# A minibinder against a Streptomyces PD(D/E)XK endonuclease domain protein

The target, a PD(D/E)XK endonuclease domain-containing protein from Streptomyces, or possibly one domain of it: MEKKLSPKARGELTEAIVLAKLIEYGYSVSMPFGDNRRYDMIVDDGRQLHRVQVKTARDGRNAGTIEFNTVSVHPISGRKTRYDGQIEAFVAYHPGNHAFYWAPAAVCTGNVFRLRTAPAKNNQVYGTWLAEPYLLRPVT

The starting binder, 83 residues long: MDDDRFAAREAARARERSSSSSSSASAFRAEARSLVREFEKFLRKMFENGGDGDDDDSILFIVSIFKMFLRKLDKFLKALRQQ

Predicted structure:
């Protein structure tokens, strides 16, 4: 909490943790050579190849929620760039809950995808989705 | 022995070899998945410790080594599934 990983270290650590979970769950993963692509890995579930962007999820602004960006943010200009047509899914890891999510890009229509992991303390459910359907599952 | 009896025995031997190989491959897959799970637990602790006295370069180095091993384990598990 008081000591934070840098964005680069956090991203690399998240990618490694997601890679391990995907392998444990029976997926095959290919990593692109180079760093100029809009996806971090190709995930093979035995039926389809998915271009996947890995994200570190953070605690949401509302209690009982988590969220992650579904756009990239240029570090200097702050310009937000969508992944439309470039990926099939986000795989997000939330360190606090030790939980993994698979979110199809098609359902991520905004700049942030928000998931409810615990009941709301008030009626504030605007712009959030139930997390359970998006939990990463072992390959079938 | 006639051709039918010989063929039946050869088919039985093939099934027996396949069954034994499948059992050994299943045991190896379980061990590899257990090792992958231990790697995941170690990496998760790096989030919990938040670079506990370590700088980014140390974290990045450790992560790169684990990603390399995870890639090798993925290839190994893929090869076992094809047996």
């Amino acid at each position: 909490m008081e000591k934070k990983l840098s964005p680069k270290a956090r991203g690399e650590l998240t990618e490694a943790i997601v890679l391990a979970k995907l392998i444990e769950y029976g997926y095959s993963v290919s990593m692109p050579f180079g760093d100029n692509r809009r996806y971090d890995m190709i995930v093979d579930d035995g039926r389809q190849l998915h271009r996947v962007q890995v994200k570190t999820a953070r605690d949401g602004r509302n209690a009982g929620t988590i969220e992650f960006n579904t756009v990239s943010v240029h570090p200097i200009s702050g310009r937000k760039t969508r992944y439309d047509g470039q990926i099939e899914a986000f795989v997000a890891y939330h360190p606090g809950n030790h939980a993994f999510y698979w979110a199809p890009a098609a359902v991520c229509t905004g700049n942030v995808f928000r998931l409810r992991t615990a009941p709301a303390k008030n009626n504030q459910v605007y712009g959030t989705w139930l997390a359970e359907p998006y939990l990463l599952r072992p390959v079938t | 022995m006639d051709d039918d009896r010989f063929a039946a025995r050869e088919a039985a031997r093939a099934r027996e070899r396949s069954s034994s190989s499948s059992s050994s491959a299943s045991a190896f897959r379980a061990e590899a998945r257990s090792l992958v799970r231990e790697f995941e637990k170690f990496l998760r602790k790096m989030f919990e410790n938040g670079g506990d006295g370590d700088d980014d370069d140390s974290i990045l180095f450790i992560v790169s080594i684990f990603k390399m091993f995870l890639r090798k384990l993925d290839k190994f598990l893929k090869a076992l599934r094809q047996q």

The site centres on the target's helical stretch from K8 to E24, bordered by strand and loop residues including S6, V29, M31, Y93 and H98. The binder meets it with helices 2 and 3. All structures and binding effects here are computed, and none has been measured.

## Along the flanks of the target helix

The first candidate combines R44Q/I62T. Binder R44 lies against target I17 and Y93, while I62 makes no lasting contact. The pair is expected to enhance affinity and becomes the current lead. Q44 keeps I17 and meets target H98, and T62 stays clear. A shorter, neutral side chain may suit this aromatic edge, but the two effects cannot be separated.

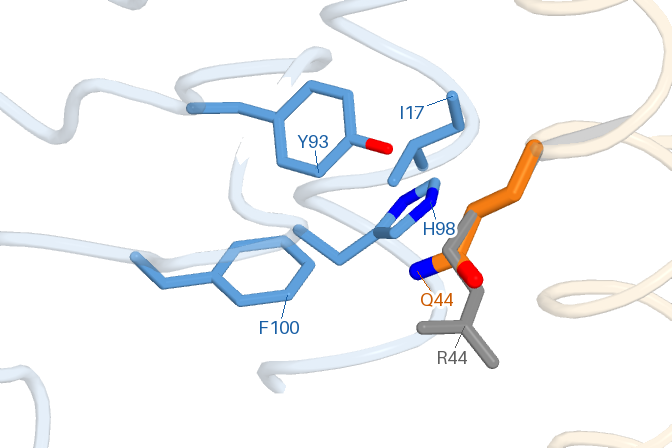
R44Q near target I17, Y93, H98 and F100, with the old side chain gray, the new one orange and target residues blue. These views use one predicted model apiece and draw its polar contacts as dashes; the description keeps to bonds found in a majority of the models.

D74M replaces an aspartate that touches target I23 and hydrogen-bonds to the V29 backbone. Predicted affinity falls, so D74 stays. Methionine keeps I23 but loses the hydrogen bond, which probably helps position helix 3.

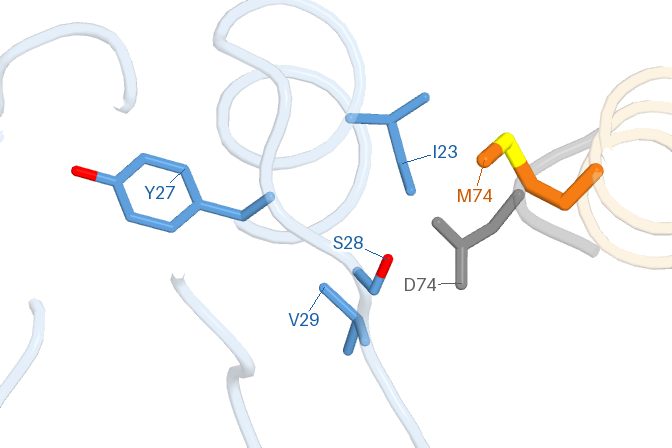
D74M with target I23, Y27, S28 and V29.

Binder R71 rests on target M31. Changing it, in R71L, is expected to enhance affinity, and this candidate takes over as the current lead. Leucine contacts both M31 and target L19, a nonpolar patch that plausibly prefers it to a charged group.

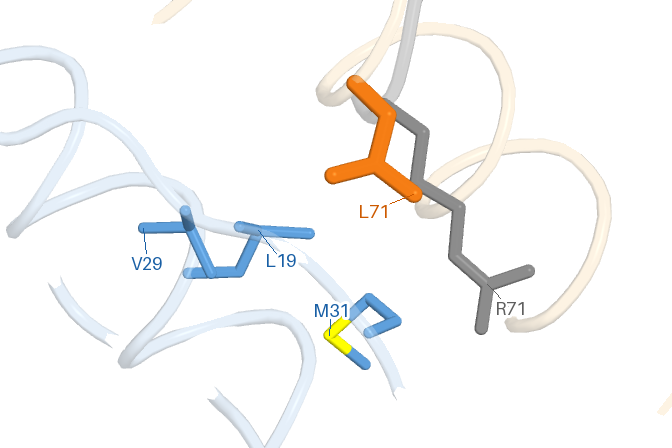
R71L with target L19, V29 and M31.

R81E reverses a charge that only grazes target G26 and S28. Affinity is expected to hold steady, and the lead stands. E81 finds no stable partner, consistent with a peripheral position.

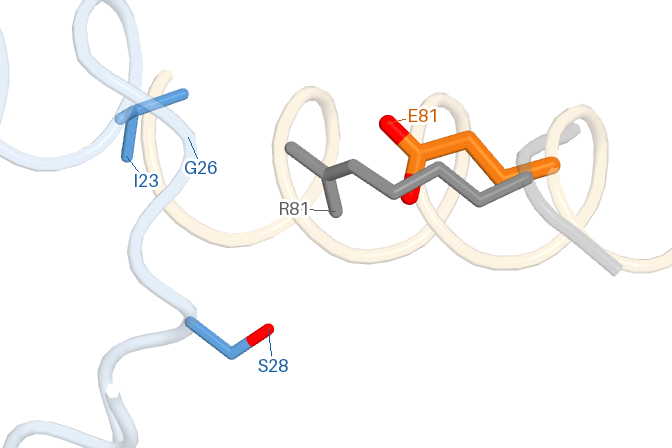
R81E with target I23, G26 and S28.

V36F enlarges a valine nestled against target A20, I23 and E24. This is expected to reduce affinity and is dropped. The ring misses A20, while binder E40 also loses A20 and L70 loses I23, suggesting that the bulk disturbs neighbouring packing.

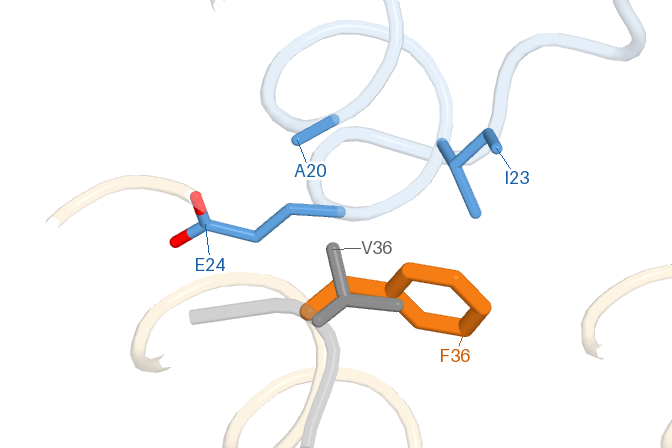
V36F with target A20, I23 and E24.

Binder D56 hydrogen-bonds to target S6. With D56H, weaker binding is predicted, so the aspartate remains. Histidine merely brushes S6 and A9, and the missing hydrogen bond is the likely cost.

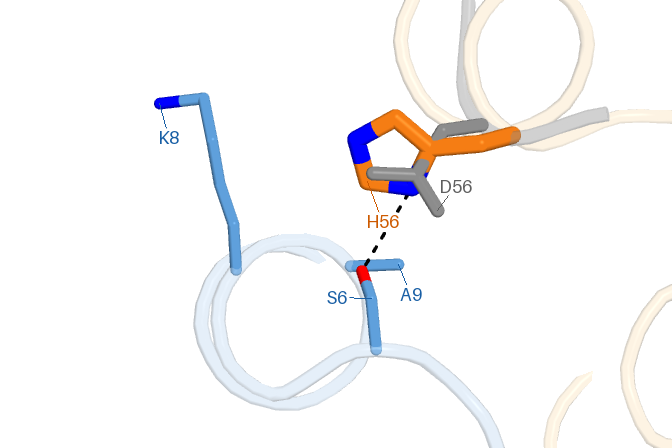
D56H with target S6, K8 and A9.

## Helix 2 and the aromatic edge

E40W replaces a glutamate that contacts target A20 and forms a salt bridge with K21, though it sits near the like charge of E24. The substitution is expected to reduce affinity sharply and is discarded. Tryptophan reaches target F100, but the salt bridge goes and binder Q44 loses target I17. Crowding, lost charge pairing or both may be responsible.

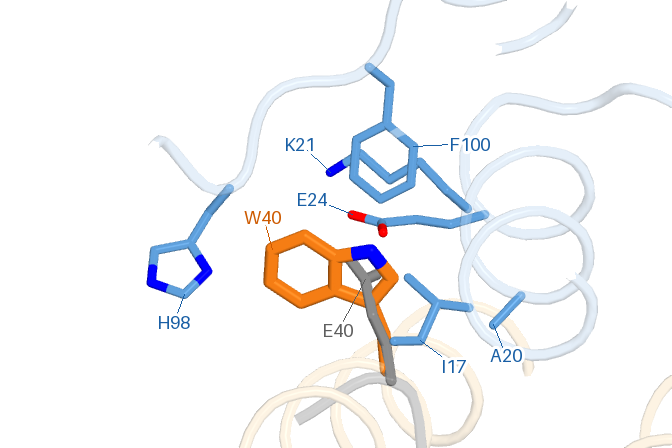
E40W with target I17, A20, K21, E24, H98 and F100.

In M46F/F47V, the methionine being replaced touches target L13, and the phenylalanine spans target L5, R10, L13, I17, Y93 and P95. A large loss of affinity is predicted, and neither substitution is kept. F46 has no steady contact, and V47 reaches only L5 and L13. Underfilling that pocket is a likely cause, though position 46 may contribute.

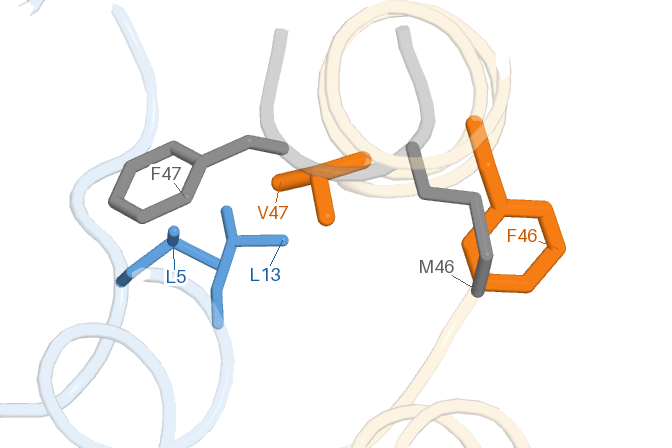
F47V and M46F with target L5 and L13, the old binder overlaid on the new pose.

F47L/N49Q changes the same phenylalanine along with an asparagine that skims target K3. Expected affinity is essentially unchanged, as is the lead. Leucine gives up L5 but retains R10, L13, I17, Y93 and P95, and Q49 makes no lasting contact. The pocket apparently accepts a sufficiently long aliphatic side chain.

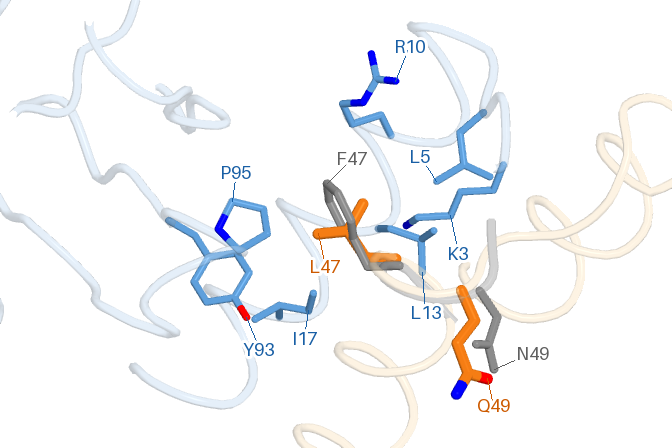
F47L and N49Q with target K3, L5, R10, L13, I17, Y93 and P95.

## The face of helix 3

D74E lengthens the aspartate, which in the current lead touches target I23 and S28 and bonds to the V29 backbone. No real change in affinity is expected, and D74 is retained. Glutamate preserves all these interactions, supporting the idea that the hydrogen bond matters more than length.

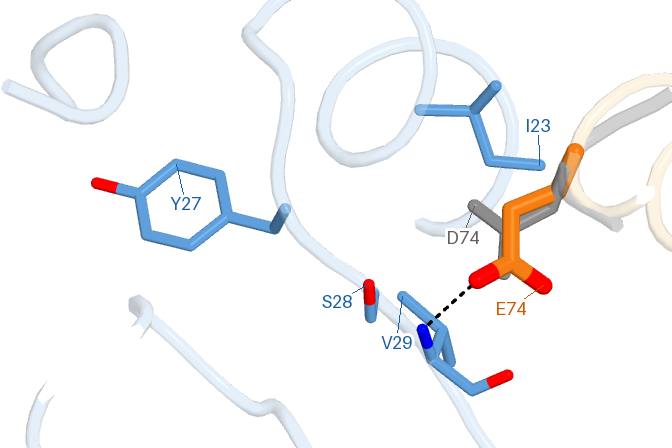
D74E with target I23, Y27, S28 and V29.

Next comes M46V/K67N. Binder M46 contacts target L13, while K67 lies along E15, A16 and L19 and forms salt bridges with E12 and E15. Together they are expected to reduce affinity greatly and are set aside. V46 still touches L13, but N67 keeps only A16 and L19. Leaving the acidic pair without a partner is the likelier explanation, although neither substitution is tested alone.

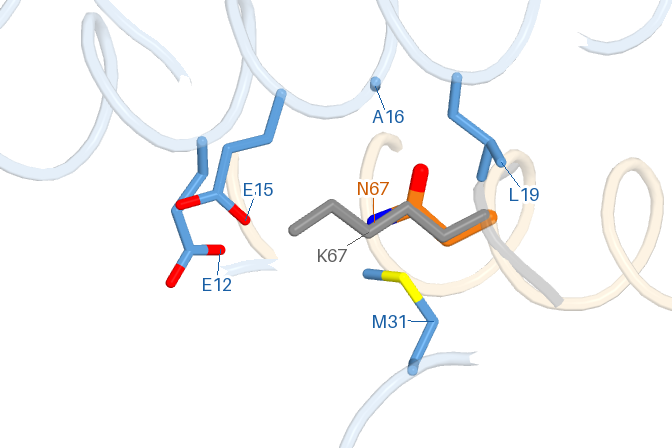
K67N with target E12, E15, A16, L19 and M31.

L70Q alters a leucine seated on target L19, A20 and I23. Predicted affinity drops steeply, so leucine stays. Glutamine gains a hydrogen bond to the target's A16 backbone but loses I23. That bond probably cannot repay the cost of burying an amide on a hydrophobic surface.

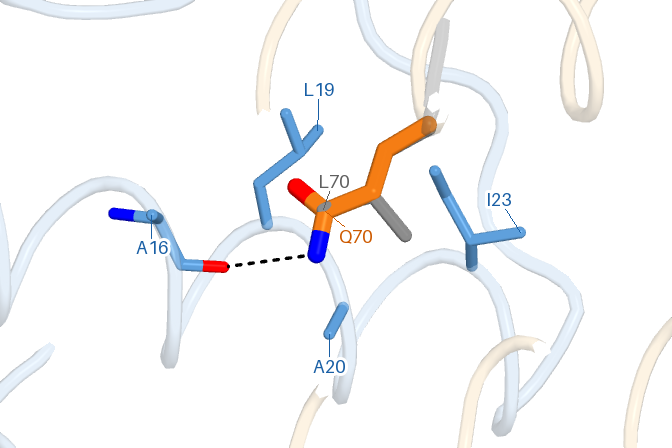
L70Q with target A16, L19, A20 and I23.

## The rim and the patch around target K21 and E24

N49H revisits the asparagine in glancing contact with target K3. The expected effect on affinity is negligible, and the lead carries on. Like glutamine, histidine makes no steady contact here.

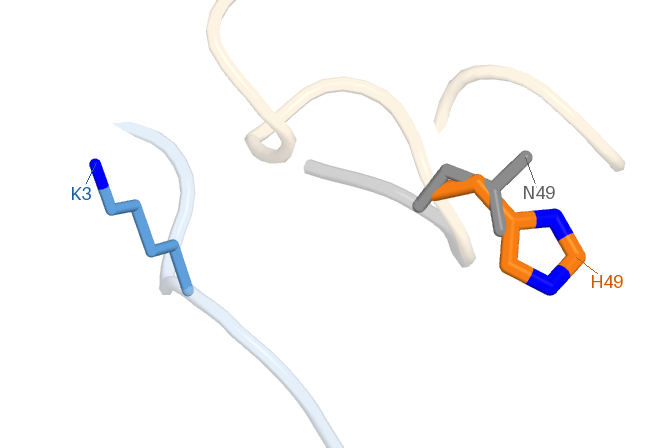
N49H with target K3.

Binder R33 only just reaches target E24. Its substitution, R33L, is expected to enhance affinity, giving a new current lead. Leucine sits loosely beside target I23 and E24, and such faint contacts do not explain the gain.

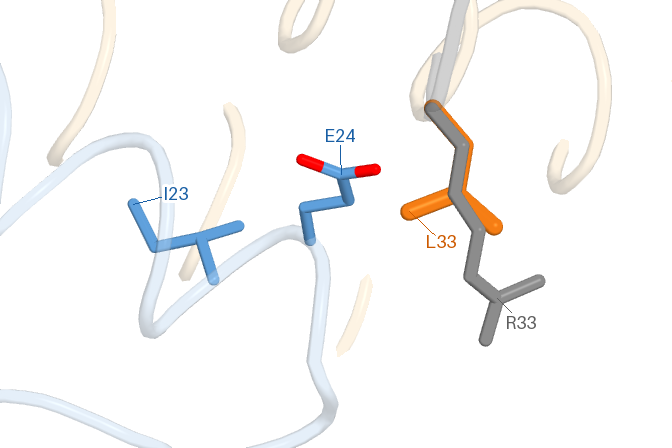
R33L with target I23 and E24.

E40D shortens the glutamate that lies on target A20 and K21 and pairs with the lysine's charge. The change is expected to reduce affinity and is not adopted. Aspartate keeps A20, the salt bridge and the proximity to target E24, but no longer packs along K21. Charge alone seems insufficient.

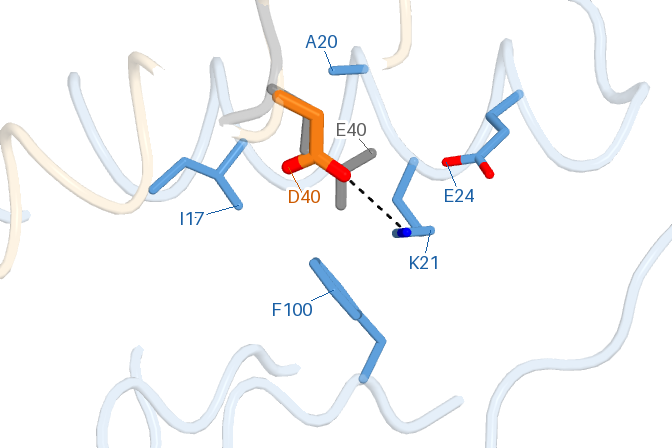
E40D with target I17, A20, K21, E24 and F100.

E40L/D74Q removes the acid paired with target K21 and the one bonded to the V29 backbone. Predicted affinity stays about level, so the lead is kept. L40 packs against target I17 and A20, and Q74 preserves the backbone bond. Nonpolar packing may compensate for the salt bridge, though the substitutions could also offset each other.

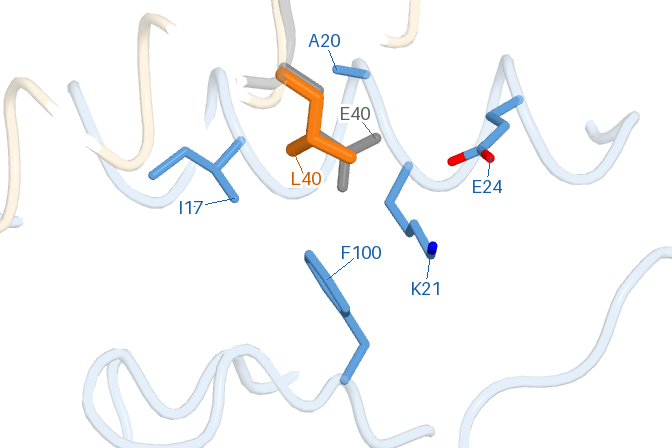
E40L with target I17, A20, K21, E24 and F100.

## What the target asks of a binder

The best design carries R33L/R44Q/I62T/R71L. It has a confidently modelled interface and is expected to bind much more tightly than the starting binder.

Its sequence: MDDDRFAAREAARARERSSSSSSSASAFRAEALSLVREFEKFLQKMFENGGDGDDDDSILFTVSIFKMFLLKLDKFLKALRQQ

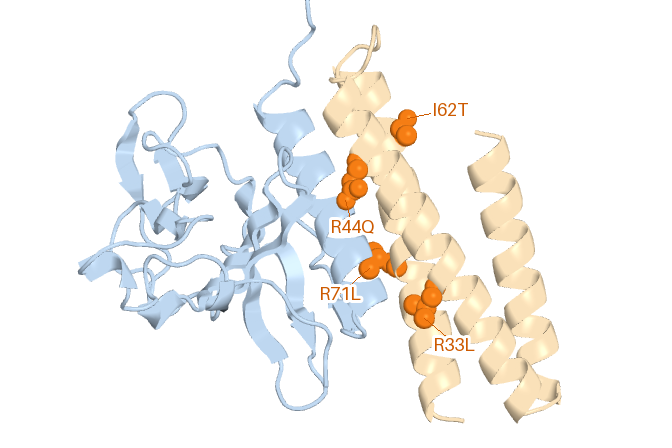
The final complex, with the target pale blue, the binder pale orange and side chains that differ from the start as orange spheres.

The predictions favor hydrophobic cover along the target helix: a compact V36 over target A20, leucines at binder 70 and 71 over target L19, I23 and M31, and phenylalanine or leucine at binder 47 in the pocket around target L13, I17 and Y93. Binder L43, L60 and V63 extend this surface but are untested.

Around it, they favor binder K67 facing target E12 and E15, D56 bonding to target S6, and a side chain at binder 74 that can hydrogen-bond to the target's V29 backbone. Binder 40 suits glutamate, or possibly leucine. L33 is favored for unclear reasons, Q44 and T62 are supported only as a pair, and positions 49 and 81 appear tolerant.

The changes to avoid, on these predictions, are large aromatics at binder 36 or 40, shortening to aspartate at 40, a polar residue at 70, and loss of the hydrogen bonds at 56 and 74. Shrinking 47 to valine or removing the charge at 67 also looks costly, although each is seen only alongside a substitution at 46.